Fitting a helical minibinder to a DUF2383 domain

This site on the target, a DUF2383 domain-containing protein from Flavobacteriaceae, mixes hydrophobic and charged surface. Target residues offering greasy side chains lie near a run of glutamates and a polar loop, so a binder must cover the former while compensating the latter for any water it displaces. All structures and outcomes described here were predicted by computation, and none was measured.

Target sequence: MANNLIDELNKILTNTLNYQEALSSLAESVSHEPTKDKLVEFARVAEKESKTLMQVISENGGQIESTARQTDQEAISWMPRTSPDPSNMQSVLESLIEAERNKEGAYQKLLSHENISRKMKNALKNHRLEAEANLKHFQSALQAIEKKQD

Starting binder, 86 residues: SRKERIRRKRIARIKLLLQMTKYYNERAAAAAGRAKSALEQFLKSGDGKLRKKLTKQFKDGIRDAKNDNKLAAEAAEEAVETFLLL

Here is the predicted structure of the unmutated complex.
Amino acid sequence: MANNLIDELNKILTNTLNYQEALSSLAESVSHEPTKDKLVEFARVAEKESKTLMQVISENGGQIESTARQTDQEAISWMPRTSPDPSNMQSVLESLIEAERNKEGAYQKLLSHENISRKMKNALKNHRLEAEANLKHFQSALQAIEKKQD
Amino acid sequence: SRKERIRRKRIARIKLLLQMTKYYNERAAAAAGRAKSALEQFLKSGDGKLRKKLTKQFKDGIRDAKNDNKLAAEAAEEAVETFLLL
């Protein structure tokens, strides 16, 4: 029971750090400076969230587990396997929308776990809310681009 | 006691920071491995599109390894600082 919850936390930790890497890679490839700055900021948020996850795992008697071997996680990142074209803002936004949708779903599953404590819920619910807010933001930005193209 | 509780929290923090240091070092090694693989494939390739993709993979691997090494160093530094408060 507790082991399953710790396993889910470690999966989210791995995905969070892989997402940080994907965001950093995309940020370096994008030439539009405001977009680059936003991607760097999201990578910084992912790093901060990973540290919260590490603390939560430790506080609940778990071990931070390396899964880098198992995955090197190009196939399991919240970001799609196919890297977006950094010069195509619609493609970039679509990739971010998919990533934030996957992140929100992962946190919703975690936060619905029957053995999760109130303390753990409080520590992590803002991560899900952040994903939800980012998702809505990116969807609005994508709609604005698609409307202008019409 | 309050002093005892603070000391136990600091010991727990040091243990976590040591786990973080090990974890980041393992991720750095994996990233360096991806860069090495990209280099090896680049040296065997004559296809311009593949060489461009492998160049990005090499740069990404190096960037990721550098970031993980920095995070490992930060965790280790905090572990020392926390130890000195015991």

At the start, the binder's first helix laid L16, M20, Y23 and Y24 around target M54 and reached target E21 with R27 and R34. Its second helix faced target E21, S25, E28 and E47. Each round made swaps in the best binder so far, the template, and was judged against it.

Round 1 combined R63->P and L71->I. R63 had lain against target S24 and S25 and formed a salt bridge with E28, while L71 rested on target E47. The modelled interface deteriorated sharply. Neither new residue held a contact, and the binder shifted. Proline removes the charge and probably distorts the helix, though its effect cannot be separated from the isoleucine's.

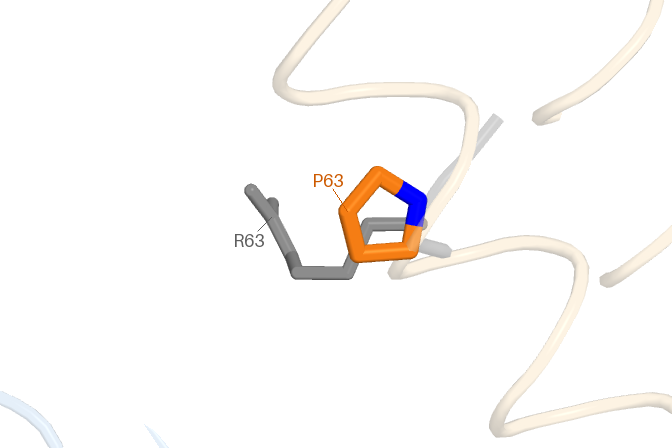
R63->P with the old binder laid onto the new pose, old side chain gray and new orange; target residues, blue in close-ups, are too distant to appear here. The close-ups each come from a single predicted structure, whose polar contacts are dashed; some don't hold up in repeat predictions, and the text doesn't count them.

Round 2 tried A29->V, at a position with no steady target contact, and N67->H, where asparagine only grazed target Q20 and E47. The pair was predicted to be beneficial and entered the template. H67 hydrogen-bonded to target E47, while V29 stayed out of contact. Histidine's longer reach is a plausible cause, but neither swap was tested alone.

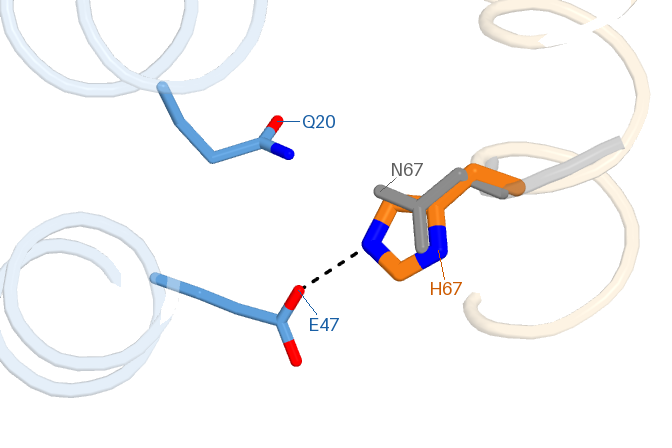
N67->H beside target Q20 and E47.

Round 3 made L16->V and Q19->E. L16 had packed against target Q55, S58 and I64, and Q19 had hydrogen-bonded to the backbone of target I64. The variant was far inferior by the score and could not be placed reliably on the target. Valine is shorter than leucine, and glutamate lacks glutamine's hydrogen-bond donor, so either might have loosened this end of the helix.

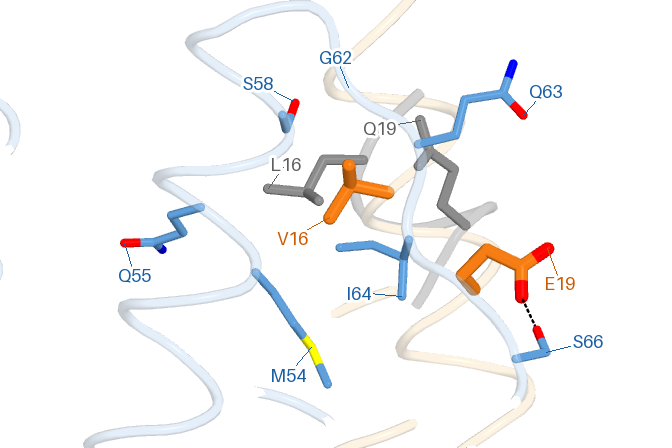
L16->V and Q19->E with target M54, Q55, S58 and I64.

Round 4 was the single swap Y23->L. The tyrosine had spread over target L13, L17, M54, I64, E65 and S66. The variant was predicted to bind better and became the template. L23 touched only target I64, E65 and S66, and binder Y24 left target M54. However, binder R27 gained a hydrogen bond to target S66 and packing on A68, and binder R34 bonded to the backbone of target R69. The smaller side chain may have let the target loop settle against these arginines.

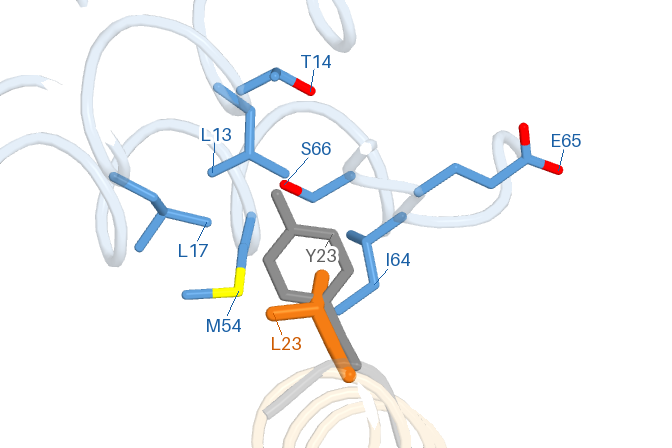
Y23->L among target L13, L17, M54, I64, E65 and S66.

Round 5 brought L23->H, R34->E, Q57->H and D64->S. L23 had touched target I64 to S66, and R34 had paired with target E21 while lying along R69 to D72. Q57 had met target D72, and D64 target E21. The set was predicted to be strongly deleterious. E34 formed a salt bridge with target R69 but gave up E21 and the rest of that loop. H23 reached target L17 and M54, H57 lost contact, and S64 stayed on target E21. Losing the arginine's network is a likely contributor.

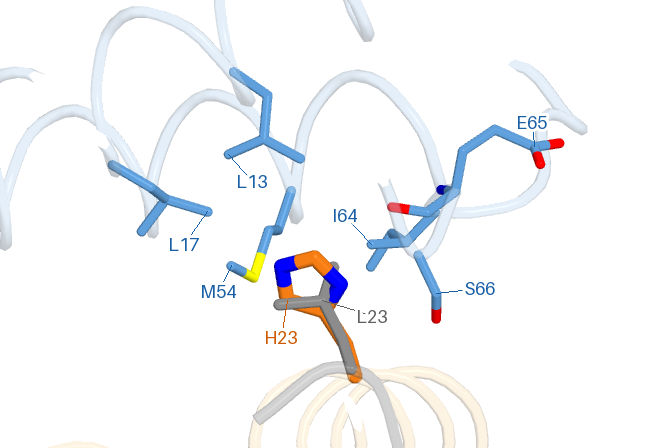
L23->H with target L17, M54, I64 and E65.

Round 6 tested I14->T, at a binder position with no steady hold on the target. It was predicted to be neutral and was not kept. The threonine made no contact either, which probably explains the indifference.

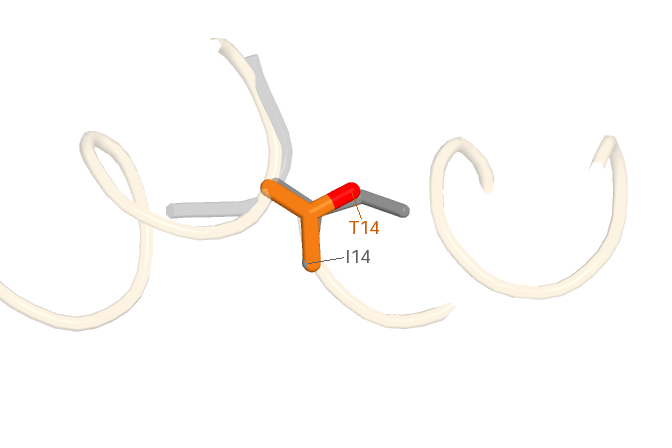
Binder I14->T, with no target residue near enough to draw.

Round 7 restored two starting residues through L23->Y and H67->N, replacing the leucine on target I64 to S66 and the histidine bonded to target E47. The modelled interface deteriorated. Y23 regained its broad packing, but binder R27 lost its bond to target S66, and N67 merely brushed target Q20. This fits the idea that a ring at position 23 costs contacts with the loop, although the lost bond to E47 may also have counted.

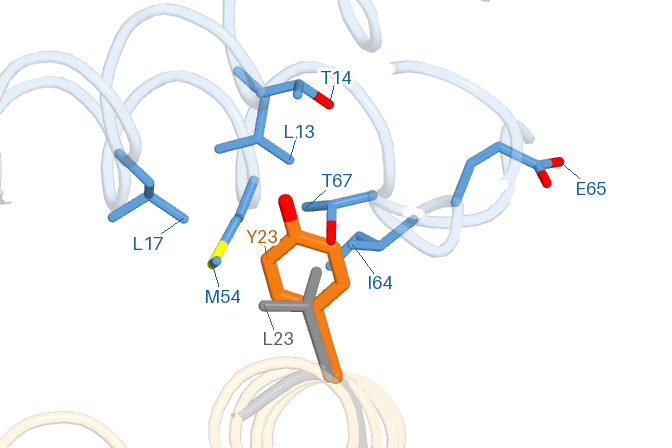
L23->Y near target L13, L17, M54 and I64.

Round 8 combined I14->T, S45->T, D68->Y and E77->K. Of the old residues, only D68 had faced a target residue, the like-charged E21. The result was superior by the score, and all four swaps were carried forward. Y68 packed on target E21 and hydrogen-bonded to it, while the other three remained out of contact. Binder L23 moved from target I64 to L17, binder Y24 returned to target M54, and binder R27 bonded to the backbone of target T67. Exchanging repulsion for a hydrogen bond is the likeliest explanation, though that swap was not isolated.

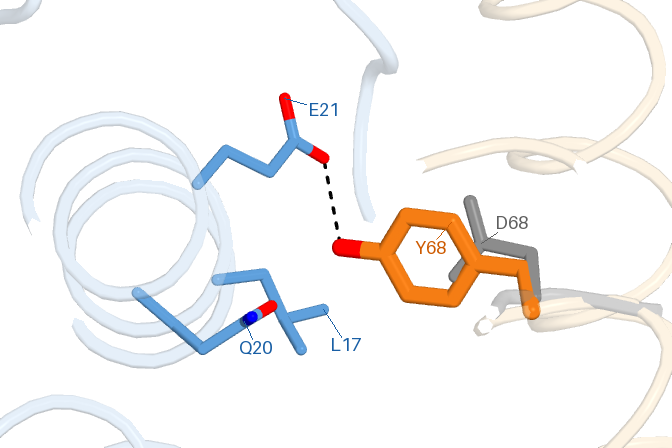
D68->Y beside target L17, Q20 and E21.

In round 9, Q19->F replaced the glutamine that lay on target I64 and bonded to its backbone. The variant was predicted to bind far worse, and no trustworthy pose emerged. Phenylalanine cannot make that hydrogen bond, and its bulk may also fit poorly against the loop.

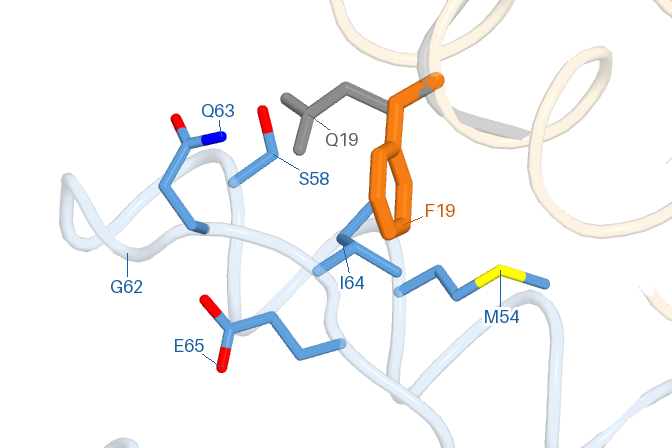
Q19->F laid onto the earlier pose, near target S58, G62, Q63 and I64.

Round 10 made L23->A, Y24->G, R34->Y and Y68->F. L23 had touched target L17 and S66, Y24 target M54, and both R34 and Y68 target E21, with R34 also lining the loop. A large deterioration of the modelled interface followed. A23 and G24 made little or no contact, Y34 turned to target R81, and F68 packed on target L17 and E21 without a hydrogen bond. Lost packing, lost polar partners for E21 and a helix-weakening glycine could all have contributed.

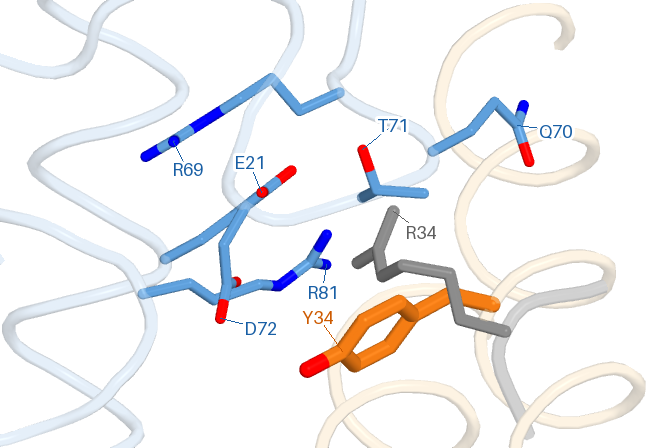
R34->Y with target E21, R69 to D72, and R81.

Round 11 tried L16->F, L23->F, R27->Q and D64->M. L16 had sat on target M54, Q55 and S58, L23 on target L17 and S66, and D64 on target E21. R27 had linked target N18 and E21 with loop residues S66 to A68. This design was inferior by the score. Both phenylalanines broadened their packing and M64 stayed on target E21, but Q27 scarcely reached the target and binder R34 lost part of its hold on the loop. The added hydrophobic contact apparently could not replace the polar network.

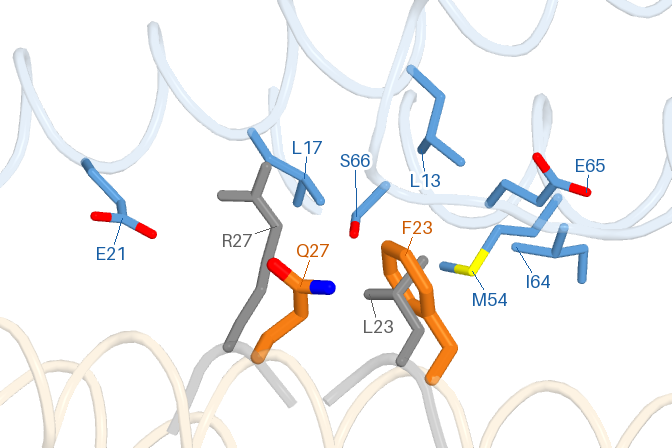
L23->F and R27->Q with target L17, E21, M54, I64 and S66.

Round 12 introduced K15->E, E26->Q, K56->Q and E81->R. Only K56 had engaged the target, through hydrogen bonds to S25 and S29. The score was essentially unchanged, and the template stayed. Q56 just skimmed the target and the other new residues made no steady contact, suggesting that the lysine's bonds contributed little.

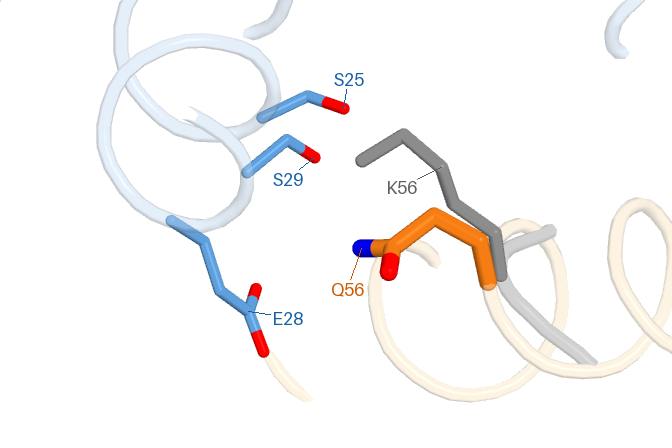
K56->Q beside target S25, E28 and S29.

Round 13 paired M20->Q with L71->K, replacing residues that rested on target M54 and E47, respectively. Predicted binding was far worse, and the binder's placement became uncertain. Both swaps put polar groups where hydrophobic side chains had packed, which may be costly, but there were no dependable contacts to show which mattered.

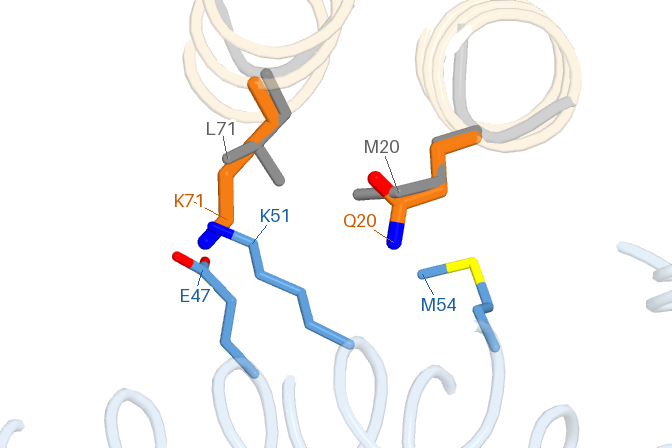
M20->Q and L71->K laid onto the earlier pose, with target E47, K51 and M54.

Round 14 took K56->Q alone, again replacing the lysine bonded to target S25 and S29. The swap was predicted to be neutral and was not retained. Q56 made only glancing contact, and binder R63 lost its packing on target E28. The lysine's hydrogen bonds were probably worth little more than bonds to water.

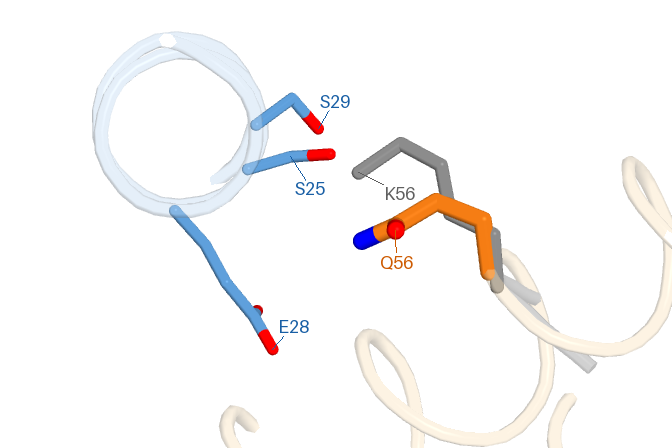
K56->Q with target S25, E28 and S29.

Round 15 combined L16->F, M20->L, D60->W and D64->L. L16 and M20 had shared target M54, D60 had bonded to target S25 close to E28, and D64 had lain against target E21. Together the swaps were predicted to be highly deleterious. Every new side chain still packed on the target, but the bond from position 60 was gone, and binder L23 and R34 lost loop contacts. Any relief of charge repulsion was perhaps outweighed by bulk that disturbed the fit.

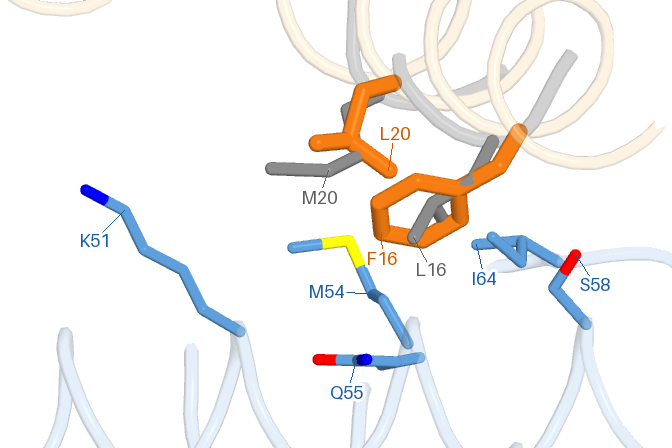
L16->F and M20->L with target K51, M54, Q55, S58 and I64.

Round 16 altered the second helix with Q57->Y, R63->M, Y68->K and L71->Y. The old residues had engaged target D72, E28, E21 and E47, in that order. The modelled interface deteriorated greatly. M63 and K68 held no contact, and the tyrosines only brushed the target. Binder K59 picked up a salt bridge to target E28, but this apparently could not offset the losses along the helix.

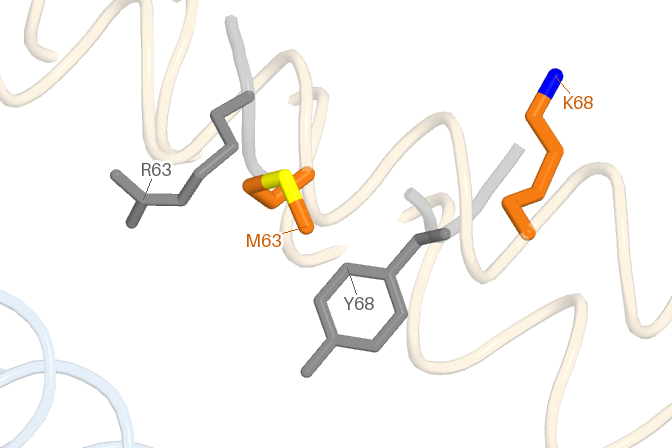
R63->M and Y68->K with the old binder laid onto the new pose and no target residue near enough to draw.

Round 17 made M20->V and R27->P, replacing the methionine on target M54 and the arginine that tied target N18 and E21 to the loop. The variant was far inferior by the score and had no reliable pose. Proline offers none of arginine's polar bonds and probably disrupts the first helix, while valine may be too short to reach M54.

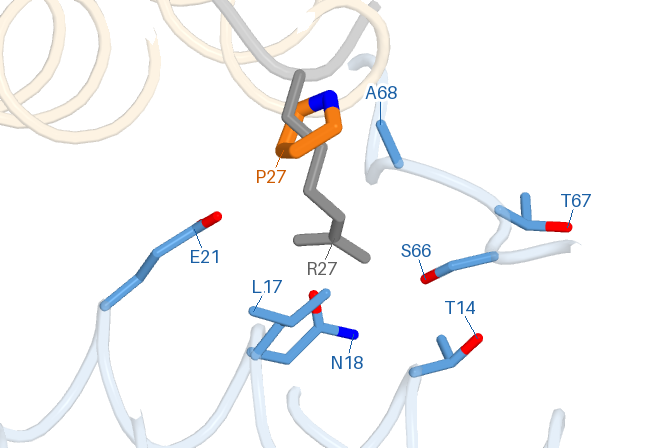
R27->P laid onto the earlier pose, with target L17, N18, E21 and S66 to A68.

Round 18 tried Q19->L, L23->I, R63->K and Y68->K. Q19 had bonded to target I64, L23 had touched target L17 and S66, R63 had spanned target S24, S25 and E28, and Y68 had bonded to target E21. The design was predicted to bind much worse. L19 kept the packing but lost the backbone bond, I23 moved to target M54 and I64, and K63 retained only target E28. K68 bonded to target Q20 and formed a salt bridge with E21. The missing bond at position 19 is a reasonable suspect given round 9, but the four effects cannot be separated.

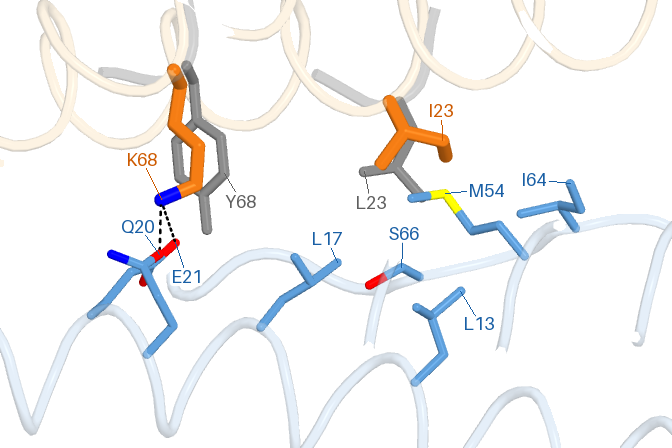
L23->I and Y68->K with target L17, Q20, E21, M54 and I64.

The best design was the template from round 8, far superior to the start by the score and with a confidently predicted interface. It carried I14->T, Y23->L, A29->V, S45->T, N67->H, D68->Y and E77->K.

Final binder: SRKERIRRKRIARTKLLLQMTKLYNERAVAAAGRAKSALEQFLKTGDGKLRKKLTKQFKDGIRDAKHYNKLAAEAAKEAVETFLLL

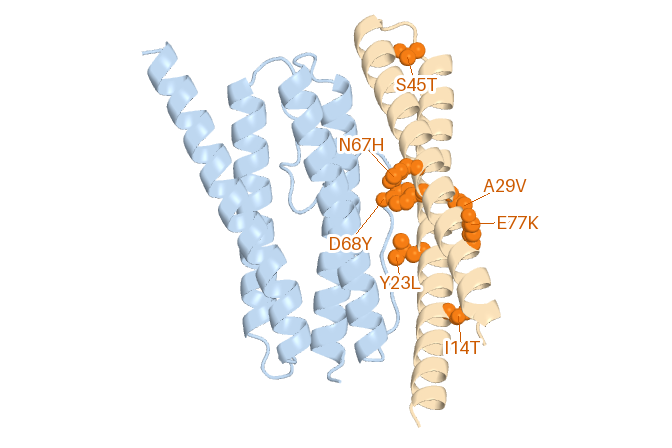
The final complex, target pale blue and binder pale orange, with side chains that differ from the start as orange spheres.

The predictions favor a first helix that covers target M54 with L16, M20 and Y24 and holds the target loop through polar groups. These are glutamine at 19, for the backbone of target I64, and arginines at 27 and 34, which join target E21 to the loop. Single swaps support leucine over tyrosine at 23 and glutamine over phenylalanine at 19, while the other preferences are inferred from combined swaps.

On the second helix, the predictions favor arginine at 63 for target E28, histidine at 67 and leucine at 71 for target E47, and tyrosine over aspartate at 68 beside target E21. Binder positions 14 and 56 tolerated the swaps tried. The predictions disfavor designs that put proline in the contact helices, make positions 20 and 71 polar, or add hydrophobic bulk at the expense of hydrogen bonds to the loop.